Designing a minibinder against peptidyl-prolyl cis-trans isomerase C

The surface that the binder covered on its target, peptidyl-prolyl cis-trans isomerase C, was made up of helices, strands and the loops between them, with aromatic and other greasy side chains lying among polar and charged ones. The binder was a helical protein of 75 residues. Every structure and binding effect described here came from computation, and none was measured.

Target sequence: MVPMLLGWHGDDSMAIRRAHASHILLRQKSDAVRILSEIQEAKKPLKVFEKAAKKHSKCPSGQRGGDLGWFHERQMAREFSAACFEQPLKEVDRFVKTEFGYHLIWVHERDE

Starting binder sequence: EKEREEVREEVLFRGRMMLSGVRRYSTEIAKIIAELLEELIEAARRADSVEELRRIFREMQELMDVFIAELEAEQ

Co-folded model of the target and the binder:
């Protein structure tokens, strides 16, 4: 069943959106909390984000600073995609729990 | 050797993320796409080269393009 019946009220909910984002995948919530704080306090938060991705991420994308490239909102887990389209661009304001662990997400750009 | 295994792990992660997204839908098309993604994930586990892994990932991407097109056609 496509969820379009529940979202039929808004034309915006029918469009398949795209985002360019990076992420850091962590197994422990405590690591997500600590690293989120470090990024939020940094003078150069993207630099800190990318270094943390290379050092701590459990995803192979970590070696590229966490870069996942462009993806459609339906190509990722629900919670991950929701955050990609809710949070501010070029800022990490939360961590996100999925079945894969805890994600810190940096959204470079959206095509909505 | 090491490059191949890094590529394999990335393809497996991306494939499993795609599968997680598709499994939110219970339509017949979503079930078919999920099964095909599972087959591609298994193929990636067994692949012997970076070239084969990249081909498998391209197939995953093409499959997702079909899935997204089907969702848009129903809207």
């Amino acid at each position: 069943m496509v969820p379009m019946l529940l979202g039929w009220h808004g034309d915006d909910s029918m469009a398949i959106r795209r985002a360019h984002a990076s992420h850091i995948l962590l197994r422990q919530k405590s690591d997500a909390v600590r690293i989120l704080s470090e990024i939020q306090e940094a003078k150069k938060p993207l630099k800190v984000f990318e270094k943390a991705a290379k050092k701590h991420s459990k995803c192979p994308s970590g070696q590229r600073g966490g870069d996942l490239g462009w993806f459609h909102e339906r190509q990722m887990a629900r919670e991950f995609s929701a955050a990609c389209f809710e949070q501010p661009l070029k800022e990490v304001d939360r961590f996100v729990k999925t079945e894969f662990g805890y994600h810190l997400i940096w959204v470079h750009e959206r095509d909505e | 050797e090491k490059e191949r295994e890094e590529v394999r792990e990335e393809v497996l992660f991306r494939g499993r993320m795609m599968l997680s997204g598709v499994r939110r839908y219970s339509t017949e098309i979503a079930k078919i796409i999920a099964e095909l993604l599972e087959e591609l994930i298994e193929a990636a586990r067994r692949a012997d080269s970076v070239e084969e892994l990249r081909r498998i990932f391209r197939e995953m991407q093409e499959l997702m393009d079909v899935f997204i097109a089907e969702l848009e056609a129903e809207q």

The starting design had no reliably modelled position on the target. It served as the first running best, and each mutant was made from the running best and compared with it.

Mutant 1. Replacing M with K at position 17, in the binder's first helix, was predicted to reduce affinity. The replacement put a positive charge where a greasy side chain had been, but neither version docked convincingly, so no contact could explain the result. The starting design remained the running best.

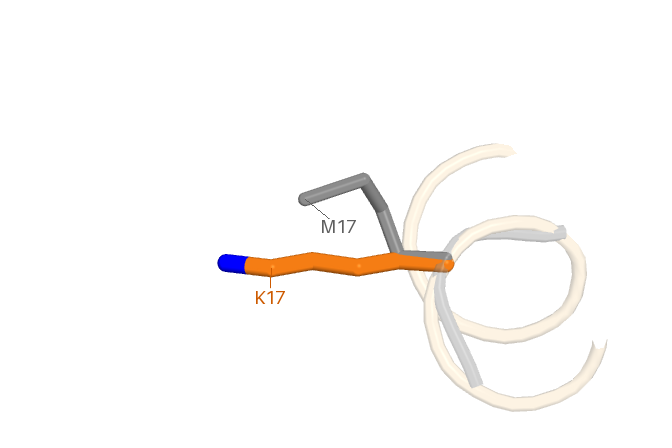
M to K at position 17, with the old binder overlaid on the new pose, the old side chain gray and the new one orange; target residues, blue in the close-ups, are too distant to appear here. Dashes in these pictures mark polar contacts in a single prediction; the description keeps to bonds found in a majority of the models.

Mutant 2. G to A at position 21, also in the first helix, gave essentially no change in predicted affinity. The glycine version had no dependable pose, while the alanine rested against target Q75. Alanine generally suits a helix better than glycine does, but that brought no clear benefit here, and the replacement was not kept.

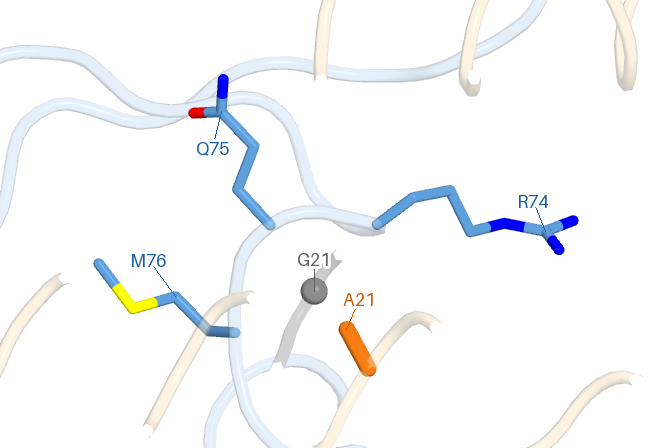
G to A at position 21, with target R74, Q75 and M76.

Mutant 3. L to F at position 71, in the third helix, left modelled binding much as it was. One hydrophobic side chain gave way to a larger, aromatic one, and the binder's placement was uncertain both before and after. The leucine stayed.

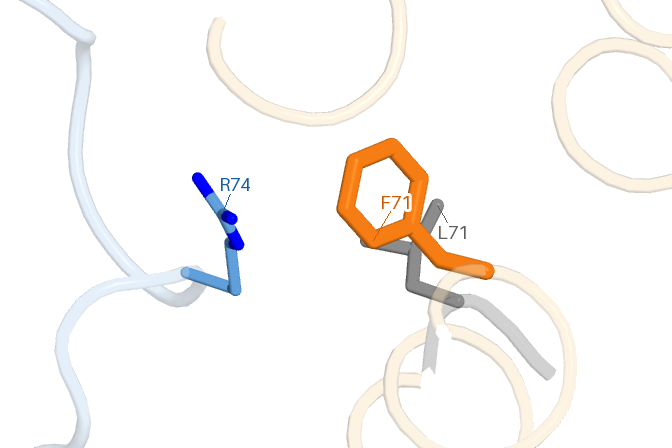
L to F at position 71, with the old binder overlaid on the new pose and target R74 drawn.

Mutant 4. With E to N at position 6 and G to S at position 21, both in the first helix, predicted binding improved greatly. The binder now took up a defined pose, in which N6 only grazed target P60 and S21 formed a hydrogen bond to the backbone of target R74. A small hydroxyl-bearing side chain can fit close to a backbone and supply a bond that glycine and alanine side chains cannot, which makes serine a plausible contributor. Neither replacement was tried alone, however, so the credit belonged to the pair. This mutant became the running best.

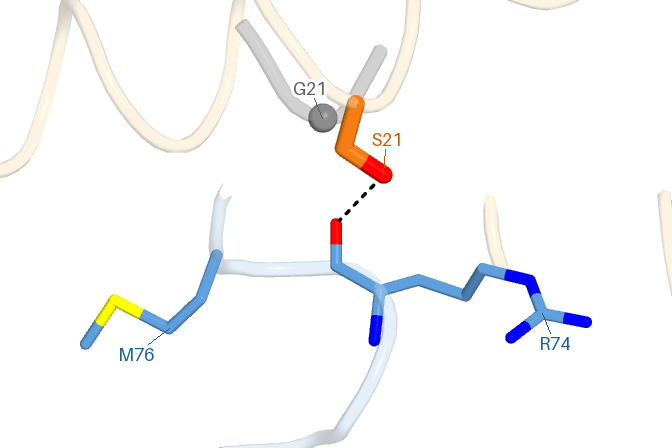
G to S at position 21, with target R74 and M76.

Mutant 5. Carrying M to V at position 17, the binder was expected to fall far short of the running best. The methionine had nestled against target M76, A77, F80 and F100, a hydrophobic pocket, and with valine the pose was no longer reliable. Valine is greasy too, but it is short and branched near the backbone, so it probably could not reach as far in. M17 was retained.

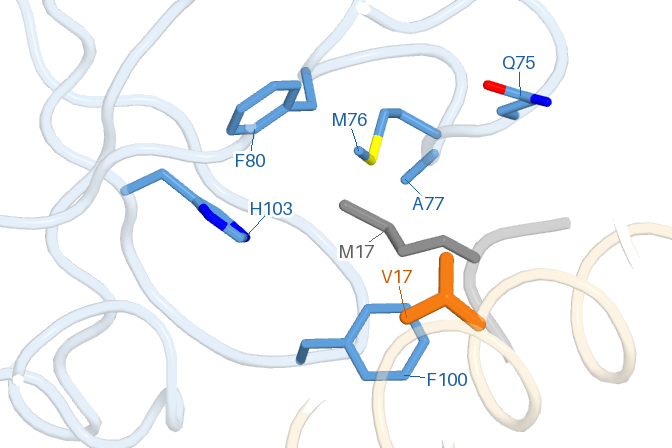
M to V at position 17, with target Q75, M76, A77, F80, F100 and H103.

Mutant 6. For F to S at position 13, the prediction was that binding went sharply down. The phenylalanine, one helical turn from binder M17, had lain against target H23, C59 and F100. With serine, the binder had no settled placement. A small polar group presumably could not replace the broad ring that covered this patch, and F13 stayed.

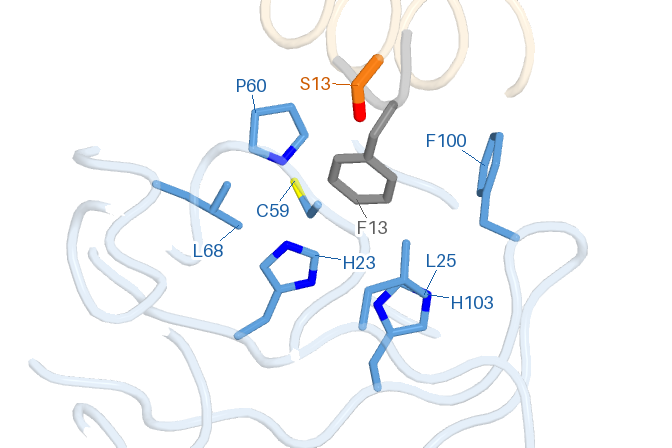
F to S at position 13, with target H23, L25, C59, P60, L68, F100 and H103.

Mutant 7. Q to N at position 61, in the third helix, was an affinity-enhancing change in the model. The glutamine had made no persistent contact with the target, whereas the asparagine formed a hydrogen bond to target Q75. Both carry an amide, so the shorter, less flexible side chain probably held that group in a better place. This mutant became the running best.

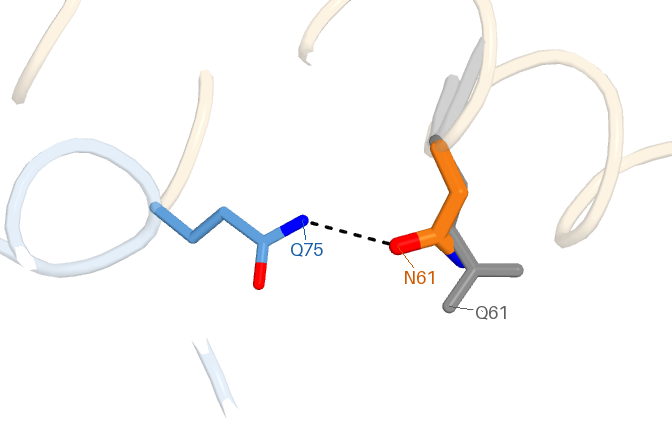
Q to N at position 61, with target Q75.

Mutant 8. R to Q at position 24, in the first helix, produced no real change in computed affinity. The arginine had leaned on target R78, bringing like charges together. Glutamine kept the packing, removed the charge and added a hydrogen bond to R78. That looked favorable on paper, and the contacts did not explain why it made so little difference. The replacement was not carried forward.

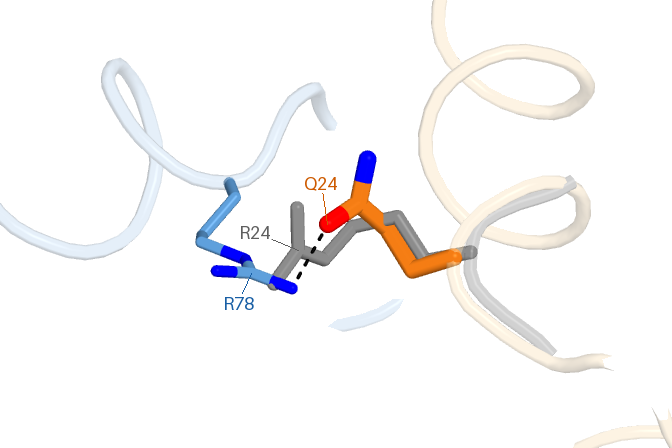
R to Q at position 24, with target R78.

Mutant 9. Together, M to N at position 17 and E to L at position 72 greatly reduced predicted binding. Binder M17 had occupied the hydrophobic pocket, and binder E72, in the third helix, had rested on target I16. The mutant could not be placed with confidence. A short polar amide seemed ill suited to the pocket, but the effects of the two replacements could not be separated. Both were discarded.

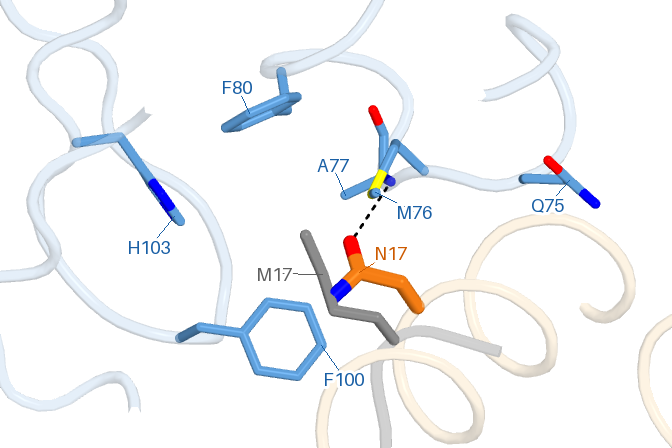
M to N at position 17, with target Q75, M76, A77, F80, F100 and H103.

Mutant 10. With E to Q at position 10 and R to K at position 14, both in the first helix, binding was predicted to be badly compromised. E10 had packed against target P60 and formed a salt bridge with target R64. R14 had hydrogen-bonded to the backbone of target L68 while lying against target M76. No trustworthy pose remained afterwards. Glutamine lacks the charge for a salt bridge, and lysine lacks arginine's flat, hydrogen-bonding guanidinium group, so either or both could have been responsible. Neither was kept.

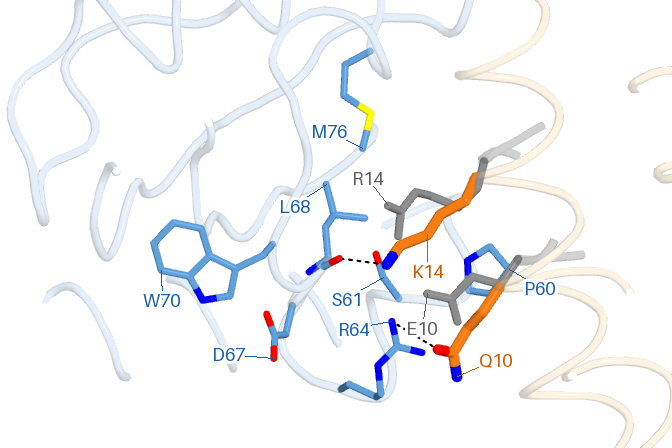
E to Q at position 10 and R to K at position 14, with target P60, S61, R64, D67, L68, W70 and M76.

Mutant 11. With M to F at position 17, the binder was expected to underperform the running best by a wide margin. The ring met target M76, A77, F80 and F100, as methionine had, and also reached target H103. Elsewhere, binder R24 gained a salt bridge with target E79. These added contacts did not account for the loss. One inference, consistent with the valine result, was that the pocket needed the shape of a long, flexible side chain as well as its greasiness. M17 stayed.

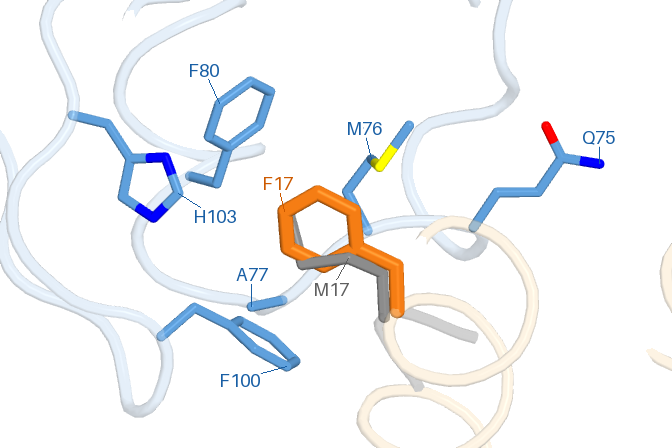
M to F at position 17, with target Q75, M76, A77, F80, F100 and H103.

Mutant 12. For S to K at position 20, in the first helix, predicted binding was down. The serine had hydrogen-bonded to target E99, and the lysine instead lay against E99 and formed a salt bridge with it. The new charge pair may not have repaid the cost of fitting a long, mobile side chain into the place of a compact one. The serine was retained.

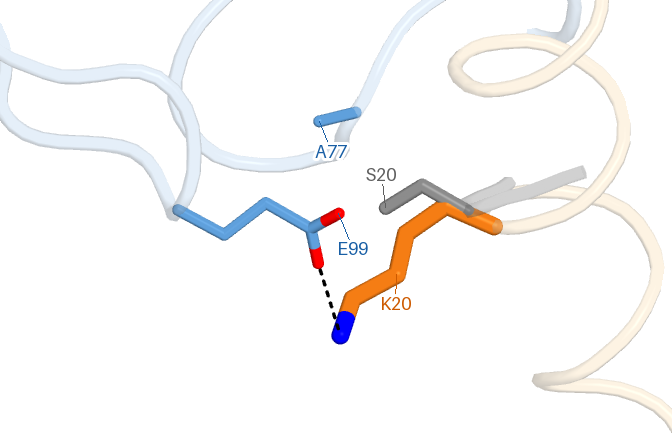
S to K at position 20, with target A77 and E99.

Mutant 13. I to V at position 68, in the third helix, was predicted to enhance affinity. Isoleucine had touched target I16, H72 and R74, and valine kept I16 and R74 but left H72. Nearby, binder D65 gained a hydrogen bond to target H72 and binder M64 came to rest on target R74, while binder L71 lost its contact with R74. Trimming a methyl group may have let the helix settle more comfortably. This mutant became the running best.

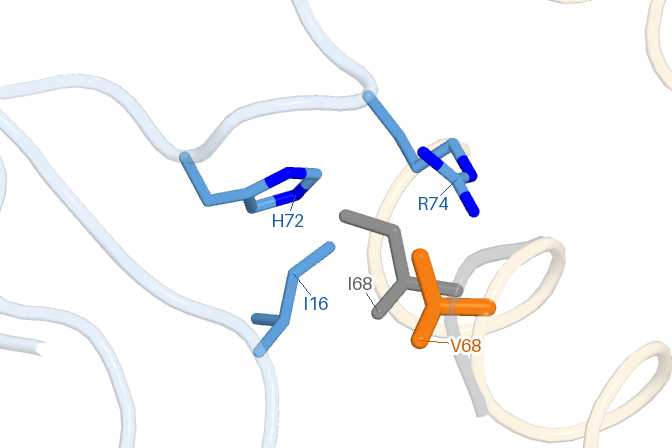
I to V at position 68, with the old binder overlaid on the new pose and target I16, H72 and R74 drawn.

Mutant 14. R to Y at position 24 brought neither a clear gain nor a clear loss in predicted affinity. Tyrosine packed against target R78 as arginine had, without the like charge. Together with the glutamine result, this suggested that the repulsion had cost little. R24 stayed.

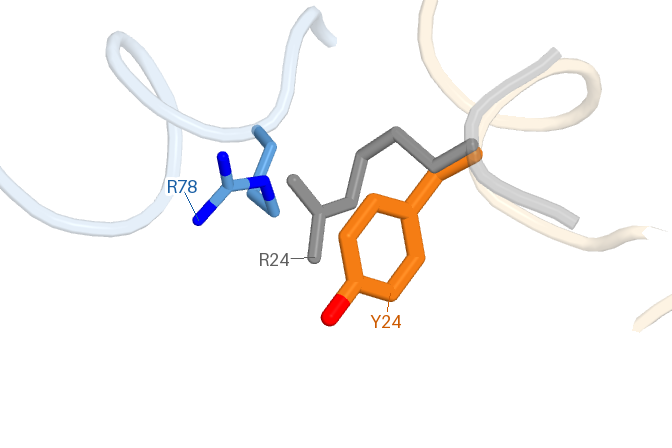
R to Y at position 24, with target R78.

Mutant 15. R to H at position 14 cut modelled binding severely. Arginine's hydrogen bond to the backbone of target L68 disappeared, its packing on target M76 faded, and histidine only brushed target L68, Q75 and M76. The binder shifted, so that its F13 left target F100 and its D65 lost the hydrogen bond to target H72. Arginine's reach had probably helped to hold the whole pose in place, and it was retained.

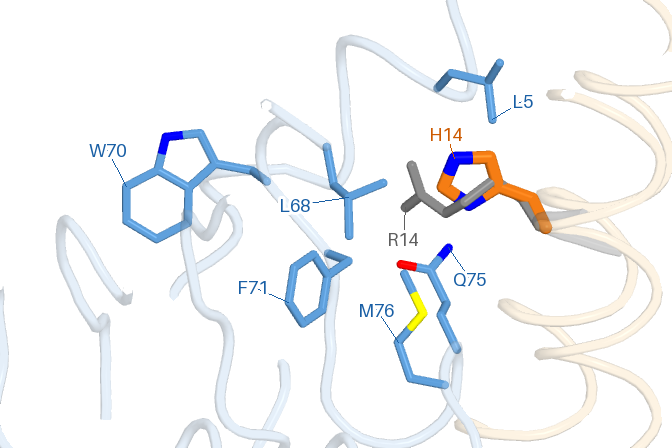
R to H at position 14, with target L5, L68, W70, F71, Q75 and M76.

Mutant 16. With R to F at position 24, predicted binding was virtually untouched. Phenylalanine also lay against target R78 and removed the like charge. Charged, polar and aromatic side chains had all fared alike here, suggesting a tolerant position. The replacement was not adopted.

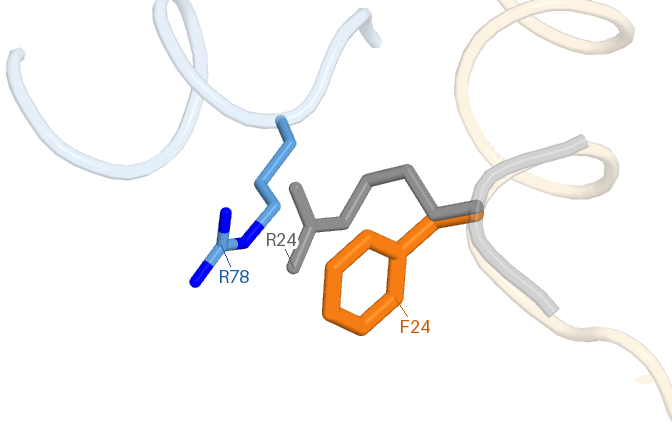
R to F at position 24, with target R78.

The best design overall was mutant 13, which carried E to N at position 6, G to S at position 21, Q to N at position 61 and I to V at position 68. It had a confidently modelled interface and was predicted to bind far better than the starting design.

Final binder sequence: EKERENVREEVLFRGRMMLSSVRRYSTEIAKIIAELLEELIEAARRADSVEELRRIFREMNELMDVFVAELEAEQ

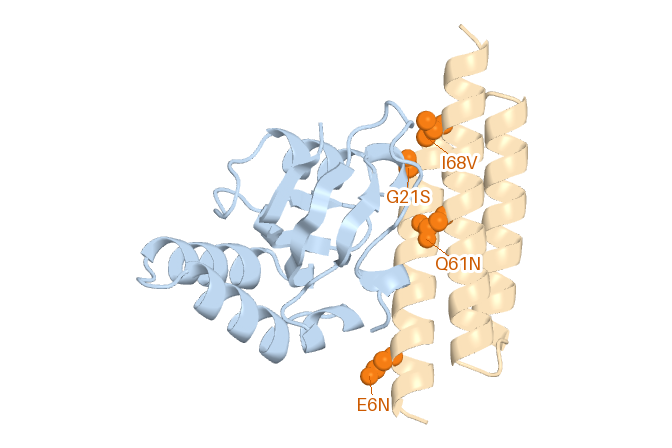
The final complex, with the target pale blue, the binder pale orange and the side chains that differ from the start shown as orange spheres.

Against this target, the predictions favored an interface anchored by the binder's first helix. That helix needed a large hydrophobic side chain such as F13 over target H23, C59 and F100, a flexible M17 in the pocket of target M76, A77, F80 and F100, and a long R14 reaching the backbone of target L68. Small hydroxyl groups suited binder position 20, facing target E99, and position 21, facing the backbone of target R74. The serine at 21 and the acidic binder E10, opposite target R64, were supported only by paired replacements. On the third helix, the predictions favored compact side chains, with N61 bonding to target Q75 and V68 resting on target I16 and R74. They argued against serine at binder position 13, histidine at 14, lysine at 20 and every alternative tried at 17, while position 24 offered little to gain. An extra salt bridge or hydrogen bond was not in itself enough to improve predicted binding.